Antibody replacements against a Flavobacteriales plasmid stabilization system protein

Target sequence: MSYNVVYHTQVKNDVLRAKGWYKTKQSGLEKHFSAAVTDTIKALISNPFLFEVKYKTVRTAYTAVFPYAVHYHVNEETKTITVLGVFHTALSPENWLKRQ

Starting Fv, with heavy (HC) and light (LC) chains each numbered sequentially: VH: QVQLVQSGAEVKKPGSSVKVSCKASGGILVAYAVSWVRQAPGQGLEYLGWILLESGSTKYNEKFKGRVTITADKSTSTAYMELSSLRSEDTAVYYCAREFGYTGGGGGLLYYWGQGTMVTVSS VL: DVVMTQSPLSLPVTLGQPASISCRSSQSVQDFFGVDWLYWFQQRPGQSPRRLIYKASNRDSGVPDRFSGSGSGTDFTLKISRVEAEDVGVYYCMQSVLPSFTFGQGTKLEIK

This is the structural model for those sequences.
């Protein structure tokens, strides 16, 4: 079974901001970051319950290698994953609670 | 619980290649990285590269550019490291290591280790 | 590359006494959010490495509380409050702030 993925409007900016920082540190590293995020989302499409609920109804899926997490919600009725954000793990919950 | 079991020791001649396998069990390999680290006798740890298991995307230590190839087979939960054009200086124990995919956010890096594979390069 | 330099490289210690190992990086291991991506590993004789500390000061599960990590930026310390016989081995620091991971040279801890 496969889930559809939809993204909160701010997710593109979340990813671009992180990529910008990695690119300043080492050319090409931003592409590895994008691959890690994509890998995480591909895993969620196959099984969105791999990661436990962290707060309210939101689950957090940590990326490989990089210190980021995909914050997402699952609607089982519509088989839809809603990606709420891609955040550094040091950010406080207040930063993403607004996106629910 | 994740367990990493590596292939057995190998004796190789200079100029040949070696391919070491690392099979994981007891955990989920999806969206995780496998890293390879080596240790020459009496020496320290040296990073070789990592692979993202879902896409096969790799990053290598530039010191080994052109000689190291890291691959993975998702269907068997197995990662491979191949080192070509072997030299006597490549004699080492080769380890695979893997992330603890729990809520630490990058804090899971190199948490699980394989038992190591001794590769001896001699004429 | 981030160069990690450990001191001392050899550390003989009497059982029950404290031990301290220094790790210095050639550039900050803090990322944009101020997190120090610094790790400590233990390798007992004949064994695979074992992770002890992540993010400079966080002890992994099952690691005795006599082990502690401290420091920030470029200067880090691993301390063992009371050395036990099972602590013999080599200790490595490692950075992951840039995912071209680099290790220190190792510090060999021995019982006098």
């Amino acid at each position: 079974m496969s889930y559809n993925v939809v993204y909160h409007t701010q997710v593109k900016n979340d990813v671009l901001r992180a990529k910008g920082w990695y690119k300043t540190k080492q050319s090409g590293l931003e592409k590895h970051f994008s691959a890690a995020v994509t890998d995480t989302i591909k895993a969620l499409i196959s099984n969105p319950f791999l990661f436990e609920v962290k707060y309210k109804t939101v689950r957090t899926a940590y990326t490989a290698v990089f210190p980021y997490a995909v914050h997402y919600h699952v609607n089982e009725e519509t088989k839809t994953i809603t990606v709420l954000g891609v955040f550094h793990t040091a950010l406080s919950p207040e930063n993403w609670l607004k996106r629910q | 619980q994740v367990q990493l079991v590596q292939s057995g020791a190998e004796v190789k001649k200079p100029g040949s290649s070696v391919k070491v396998s690392c099979k994981a069990s007891g955990g989920i390999l999806v969206a995780y990285a496998v890293s390879w680290v080596r240790q020459a006798p009496g020496q320290g740890l040296e990073y070789l590269g990592w692979i993202l298991l879902e896409s096969g995307s790799t990053k290598y230590n530039e010191k080994f550019k052109g000689r190291v190839t890291i691959t993975a087979d998702k269907s068997t939960s197995t990662a491979y490291m191949e080192l070509s054009s072997l030299r006597s200086e490549d004699t080492a124990v080769y380890y695979c290591a893997r992330e603890f995919g729990y809520t630490g956010g990058g804090g899971g890096l190199l948490y699980y280790w394989g038992q190591g594979t001794m590769v001896t390069v001699s004429s | 590359d981030v160069v990690m330099t450990q001191s001392p490289l050899s550390l003989p210690v009497t059982l029950g006494q404290p031990a301290s190992i220094s790790c210095r990086s050639s550039q900050s291991v803090q990322d944009f959010f101020g997190v120090d991506w610094l790790y400590w590993f233990q390798q007992r004789p004949g064994q695979s490495p074992r992770r002890l500390i992540y993010k400079a000061s966080n002890r992994d599960s099952g690691v005795p509380d006599r082990f502690s990590g401290s420091g920030s930026g470029t200067d880090f310390t691993l301390k063992i409050s009371r050395v036990e016989a099972e602590d013999v081995g080599v200790y490595y620091c490692m950075q992951s702030v840039l995912p071209s991971f680099t290790f220190g040279q190792g510090t060999k801890l021995e019982i006098k």

Every structure and binding outcome here comes from prediction, not measurement.

1. HC Glu99 touches target Ala64 and hydrogen-bonds to the Val65 backbone, HC Leu109 grazes target Val65, and LC Pro99 rests on target Leu29, Val65 and Phe66. With isoleucine, glutamate and tyrosine in their respective places, is the mutant expected to keep, gain or lose binding? Prediction: likely to lose a great deal. No reliable complex emerges, so contacts cannot explain the loss.

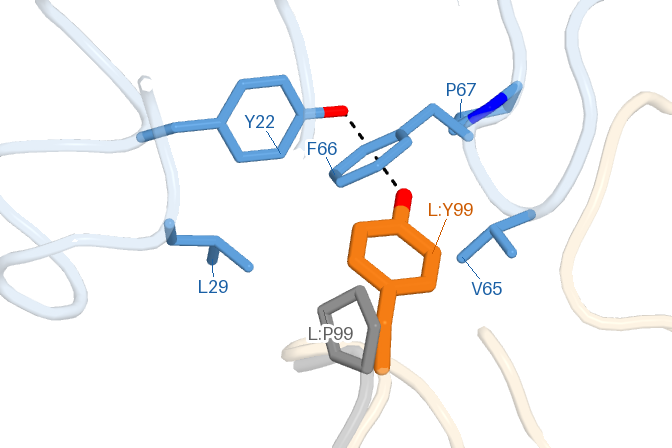
Tyrosine in place of LC Pro99 near target Leu29, Val65 and Phe66, with the old side chain gray, the new orange and target residues blue. Dashes in these pictures mark polar contacts in a single prediction; the discussion ignores those that don't recur across predictions.

2. HC Glu99 meets target Ala64 and Val65, and LC Trp37 lies against target Pro67. Is tryptophan in place of Glu99, with phenylalanine in place of Trp37, deleterious to binding? Prediction: no, it is about neutral, and neither is kept. The new tryptophan contacts target Tyr62, Thr63 and Ala64, perhaps offsetting the lost hydrogen bond, while phenylalanine preserves an aromatic face against Pro67.

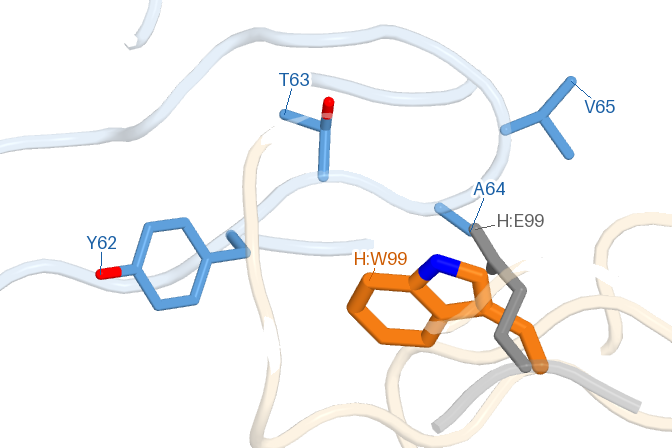
Tryptophan in place of HC Glu99, with target Tyr62 through Val65.

3. HC Glu54 contacts target Asp39 and Lys42, HC Glu99 target Ala64 and Val65, and LC Phe33 target His88 and Leu91. Are leucine, serine and leucine in their respective places expected to enhance or reduce affinity? Prediction: neither, so the parent sequence stands. Leu54 keeps the old contacts and Leu33 adds target Ala90, but Ser99 loses the hydrogen bond and most packing. Gains and losses may cancel.

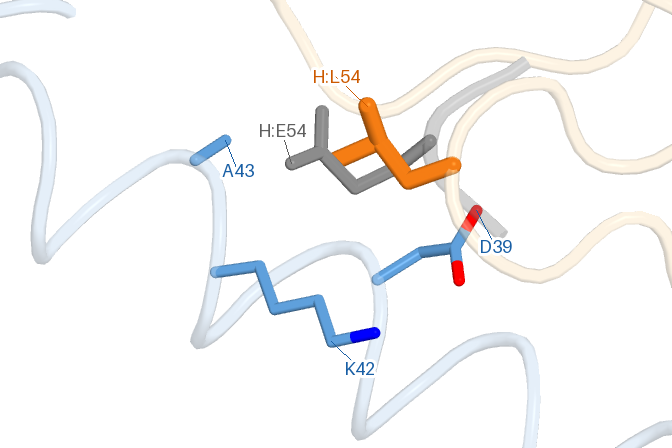
Leucine in place of HC Glu54, with target Asp39, Lys42 and Ala43.

4. HC Leu52 sits against target Ala35, Ala36 and Asp39, and LC Leu98 against target Lys25. With tyrosine in place of Leu52 and aspartate in place of Leu98, does the antibody bind more or less avidly? Prediction: far less avidly, it seems. There is no dependable model of the complex, so crowding of the target helix by tyrosine is only a guess.

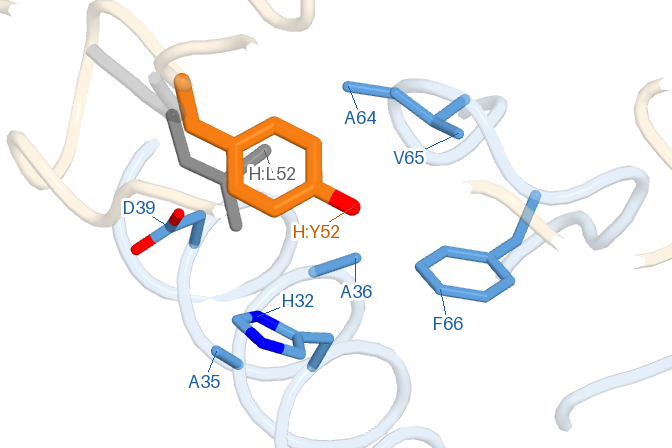
Tyrosine in place of HC Leu52, with target Ala35, Ala36 and Asp39.

5. HC Ala31 grazes target Asp39, Ala43 and Ala64; HC Gly104 skims target Tyr62 and Thr89; LC Phe33 contacts target His88 and Leu91. With phenylalanine, tyrosine and valine in their respective places, does the mutant retain less affinity than the parent sequence? Prediction: no, about the same, and it is set aside. Phe31 reaches target Ala43 and Leu50, and Tyr104 meets Tyr62, possibly compensating for the shorter Val33 losing Leu91.

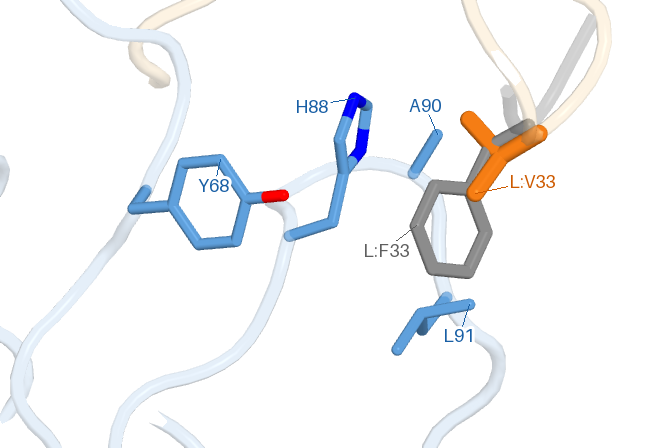
Valine in place of LC Phe33, with target His88 and Leu91.

6. HC Tyr32 lightly touches target Phe51 and Ala64, HC Ser57 target Ala35, and LC Val35 target His88 and Ala90. With leucine, proline and tyrosine in their respective places, should we expect binding to be kept, gained or lost? Prediction: a large loss is likely. Pro57 settles against Ala35 and Tyr35 against Ala90, while Leu32 stays marginal. These added contacts do not explain the decline.

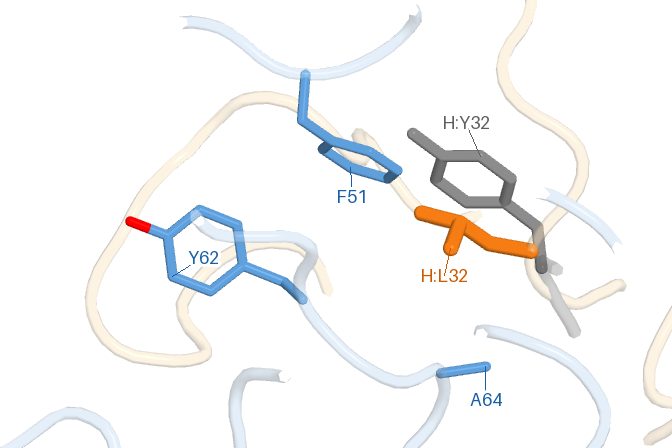
Leucine in place of HC Tyr32, with target Phe51, Tyr62 and Ala64.

7. HC Glu54 contacts target Asp39 and Lys42, and LC Phe32 leans on target Trp21. Is leucine in place of Glu54, with glycine in place of Phe32, deleterious to binding? Prediction: no, it is advantageous, and this becomes the parent sequence. Leu54 keeps the backbone hydrogen bond to Asp39 and reaches target Ala43, while Gly32 hardly meets Trp21. Removing a negative charge beside Asp39 may help, although mutant 3 also carries Leu54 without a net gain, and neither replacement is tested alone.

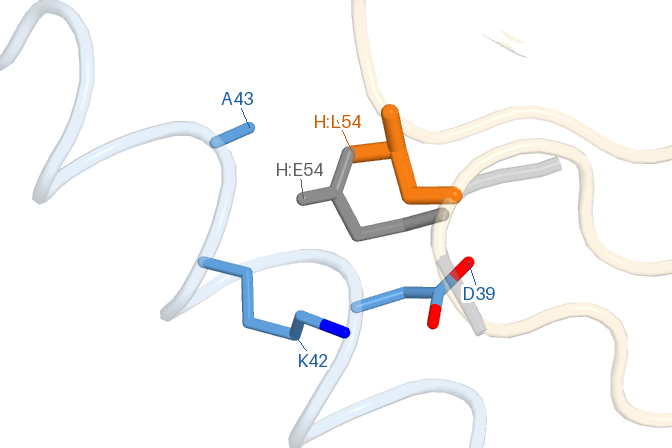
Leucine in place of HC Glu54, with target Asp39, Lys42 and Ala43.

8. HC Tyr32 grazes target Ala64, and HC Leu52 covers target Ala35, Ala36 and Asp39. Is leucine in place of Tyr32, with histidine in place of Leu52, affinity-enhancing or affinity-reducing? Prediction: expected to be strongly reducing. Leu32 remains peripheral, His52 trades the helical alanines for Ala64, and HC Leu54 loses its hold on Asp39. A polar ring may fit this patch poorly, though Leu32, shared with mutant 6, could also be responsible.

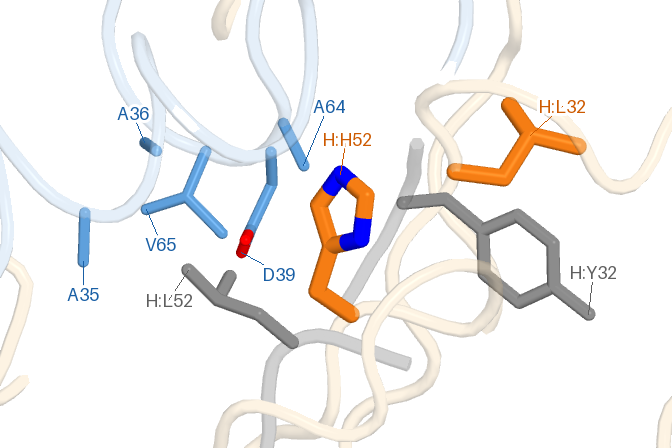
Histidine in place of HC Leu52 and leucine in place of HC Tyr32, with target Ala35, Asp39 and Ala64.

9. HC Leu52 contacts target Ala35, Ala36 and Asp39, while LC Asp31 touches target Trp21 and hydrogen-bonds to His88. With asparagine in place of Leu52 and serine in place of Asp31, is binding more or less avid? Prediction: much less avid, apparently. No trustworthy pose is available. Polar asparagine may be a poor match for the alanine methyl groups, but the loss of Asp31 could matter too.

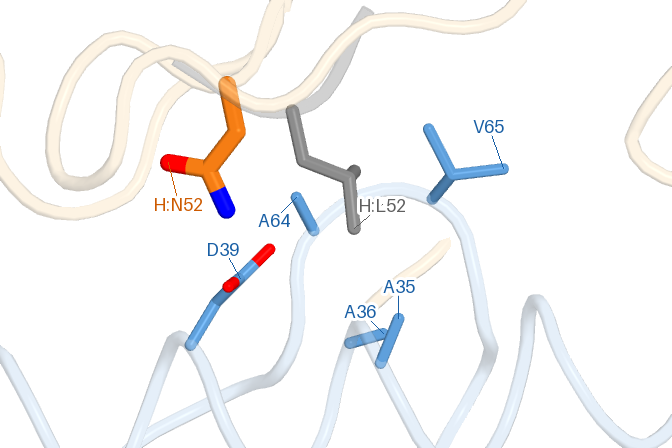
Asparagine in place of HC Leu52, with target Ala35, Ala36 and Asp39.

10. HC Ser55 hydrogen-bonds to target Asp39, HC Glu99 bonds to the target Val65 backbone, and LC Phe33 contacts target His88 and Leu91. With leucine, valine and tryptophan in their respective places, does the mutant retain less affinity than the parent sequence? Prediction: yes, it retains less. Leu55 keeps its backbone bond and lies against target Ala35, Thr38 and Asp39; Val99 touches target Ala64; Trp33 exchanges Leu91 for target Tyr68. The new packing may not repay the side-chain hydrogen bonds lost with Ser55 and Glu99.

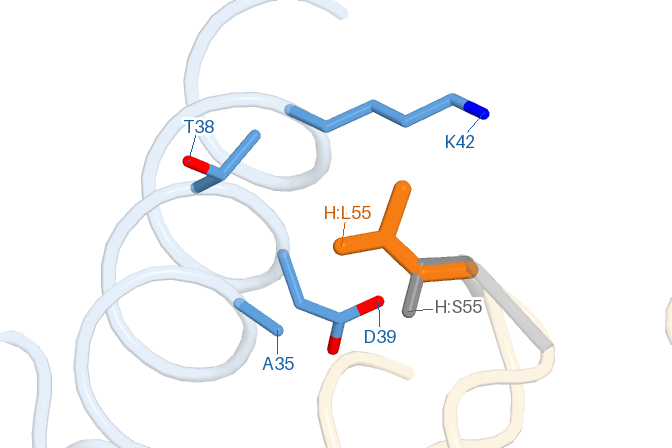
Leucine in place of HC Ser55, with target Ala35, Thr38 and Asp39.

11. LC Phe33 rests on target His88 and Leu91, and LC Val97 skims target Trp21 and Tyr22. With glycine in place of Phe33 and isoleucine in place of Val97, will the mutant keep, gain or lose binding? Prediction: likely to lose heavily. Gly33 only brushes target Ala90, Ile97 makes no lasting contact, and LC Asp31 and Pro99 lose target Trp21 and Val65, respectively. Removing the side chain at position 33 plausibly leaves the His88 patch uncovered.

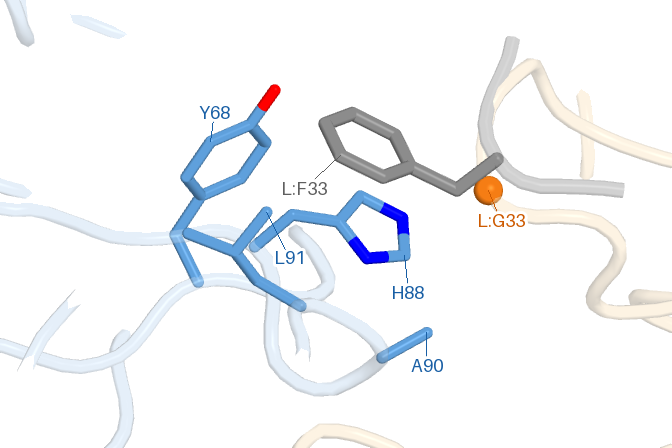
Glycine in place of LC Phe33, with target His88, Ala90 and Leu91.

12. HC Glu99 touches target Ala64 and bonds to the Val65 backbone, while LC Val97 grazes target Trp21 and Tyr22. Is serine in place of Glu99, with isoleucine in place of Val97, deleterious to binding? Prediction: yes, deleterious. Ile97 gains Trp21 as LC Asp31 loses it, and Ser99 scarcely reaches Ala64. Serine seems too short for the hydrogen bond, a cost that other replacements may mask in mutant 3.

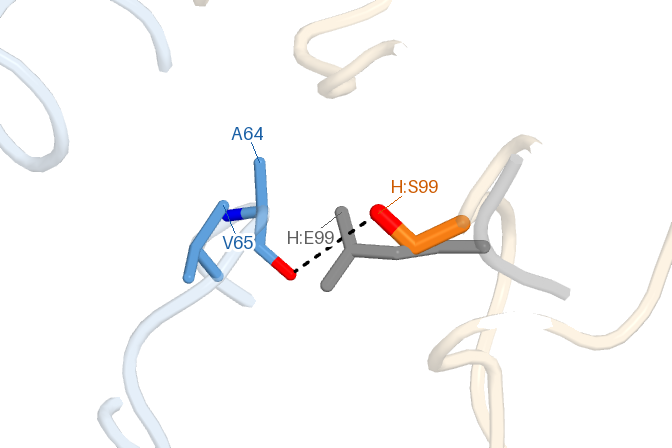
Serine in place of HC Glu99, with target Ala64 and Val65.

13. HC Leu52 contacts target Ala35, Ala36 and Asp39; HC Leu54 target Asp39 and Ala43; and LC Leu98 target Lys25. Do glycine, alanine and tyrosine in their respective places enhance or reduce affinity? Prediction: expected to reduce it sharply. Tyr98 keeps Lys25, but Gly52 all but leaves the helix, and Ala54 loses Ala43 and the backbone bond to Asp39. Shrinking both HC leucines probably removes important packing.

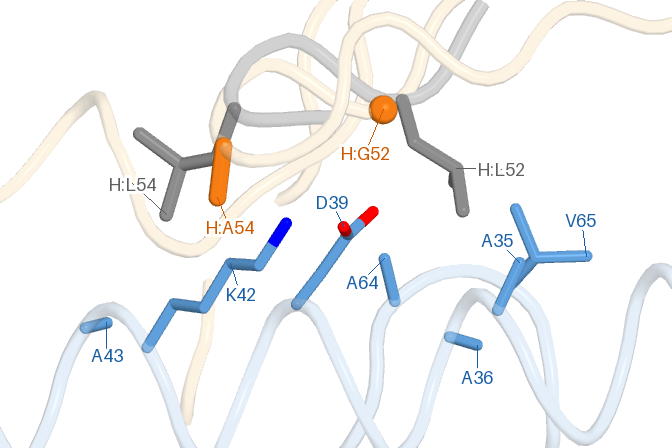
Glycine and alanine in place of HC Leu52 and Leu54, with target Ala35, Ala36, Asp39 and Ala43.

14. LC Phe33 contacts target His88 and Leu91, and LC Pro99 target Leu29, Val65 and Phe66. With methionine in place of Phe33 and glycine in place of Pro99, does the antibody bind more or less avidly? Prediction: more avidly, it seems, and both enter the parent sequence. Met33 keeps the old contacts and adds target Ala90. Gly99 contributes little directly, but HC Leu109 gains packing against target Val65, LC Asp31 against His88, and LC Leu98 against target Trp21. A flexible side chain and a freer backbone may let neighbouring residues settle closer.

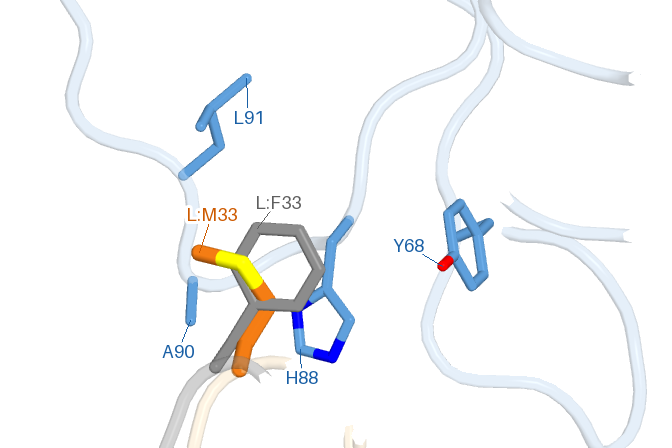
Methionine in place of LC Phe33, with target His88, Ala90 and Leu91.

15. HC Leu54 now contacts target Asp39, Lys42 and Ala43; LC Trp37 covers target Pro67; LC Gly99 grazes target Val65 and Phe66. With lysine, leucine and proline in their respective places, does the mutant retain less affinity than the parent sequence? Prediction: yes, it retains less. Lys54 keeps the contacts and Pro99 packs more closely, but Leu37 loses Pro67 and HC Leu52 loses Asp39. The missing aromatic ring, a positive charge beside Lys42 or the restored rigidity could each contribute.

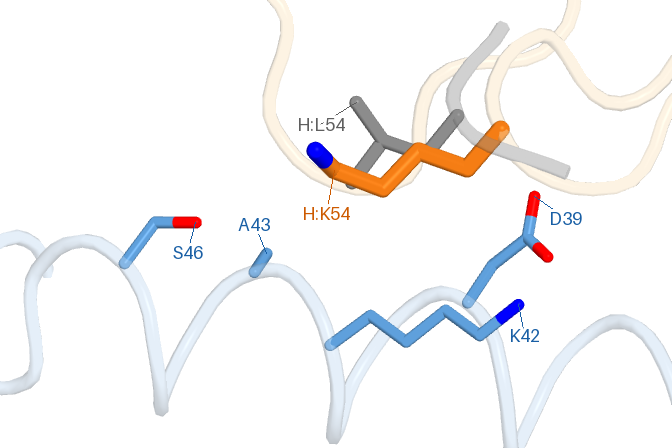
Lysine in place of HC Leu54, with target Asp39, Lys42 and Ala43.

16. HC Ser57 brushes target His32 and Ala35, HC Gly101 skims target Phe51, and LC Val97 has no consistent contact. With asparagine in place of Ser57 and isoleucine in place of both others, is the mutant expected to keep, gain or lose binding? Prediction: likely to gain, and all are carried forward. Asn57 hydrogen-bonds to His32 and rests on Ala35, while Ile101 meets the hydrophobic target pair Leu50 and Phe51. Ile97 remains out of contact, making the HC replacements the likelier contributors.

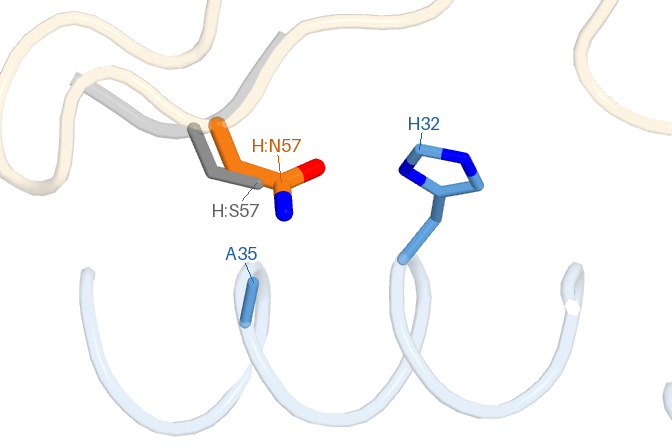
Asparagine in place of HC Ser57, with target His32 and Ala35.

Mutant 16 is the best overall, with a confidently modelled interface and far better predicted binding than the start. It carries the replacements HC Leu54, Asn57 and Ile101, and LC Gly32, Met33, Ile97 and Gly99.

Final sequence: VH: QVQLVQSGAEVKKPGSSVKVSCKASGGILVAYAVSWVRQAPGQGLEYLGWILLLSGNTKYNEKFKGRVTITADKSTSTAYMELSSLRSEDTAVYYCAREFIYTGGGGGLLYYWGQGTMVTVSS VL: DVVMTQSPLSLPVTLGQPASISCRSSQSVQDGMGVDWLYWFQQRPGQSPRRLIYKASNRDSGVPDRFSGSGSGTDFTLKISRVEAEDVGVYYCMQSILGSFTFGQGTKLEIK

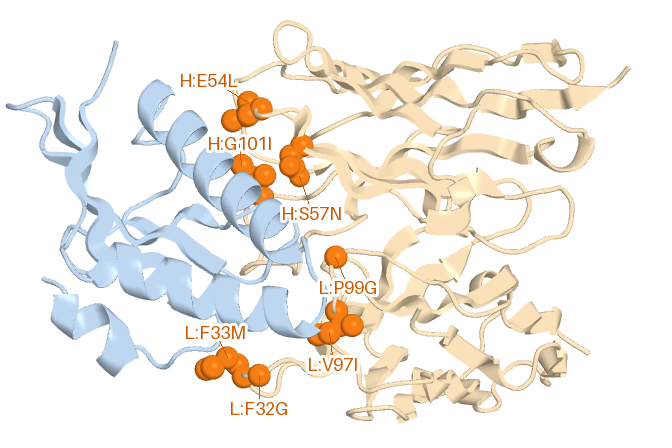
The final complex, with the target pale blue, the binder pale orange and side chains that differ from the start as orange spheres.

Along the target helix from His32 to Ala43, the predictions favor leucines at HC 52 and 54, with hydrogen-bonding serine at HC 55 and asparagine at HC 57. HC Trp50 and Lys59 also contact this helix but are never varied. Elsewhere they favor a hydrophobic side chain at HC 101 for target Leu50 and Phe51, glutamate at HC 99 for the target Val65 backbone, and an aromatic ring at LC 37 for target Pro67. Methionine at LC 33 suits target His88, Ala90 and Leu91, in company with glycine at LC 99.

The predictions disfavor replacing HC Leu52 or Tyr32, stripping LC 33 to glycine, and shortening HC Glu99 without compensation. Because every mutant combines replacements, each of these preferences remains an inference.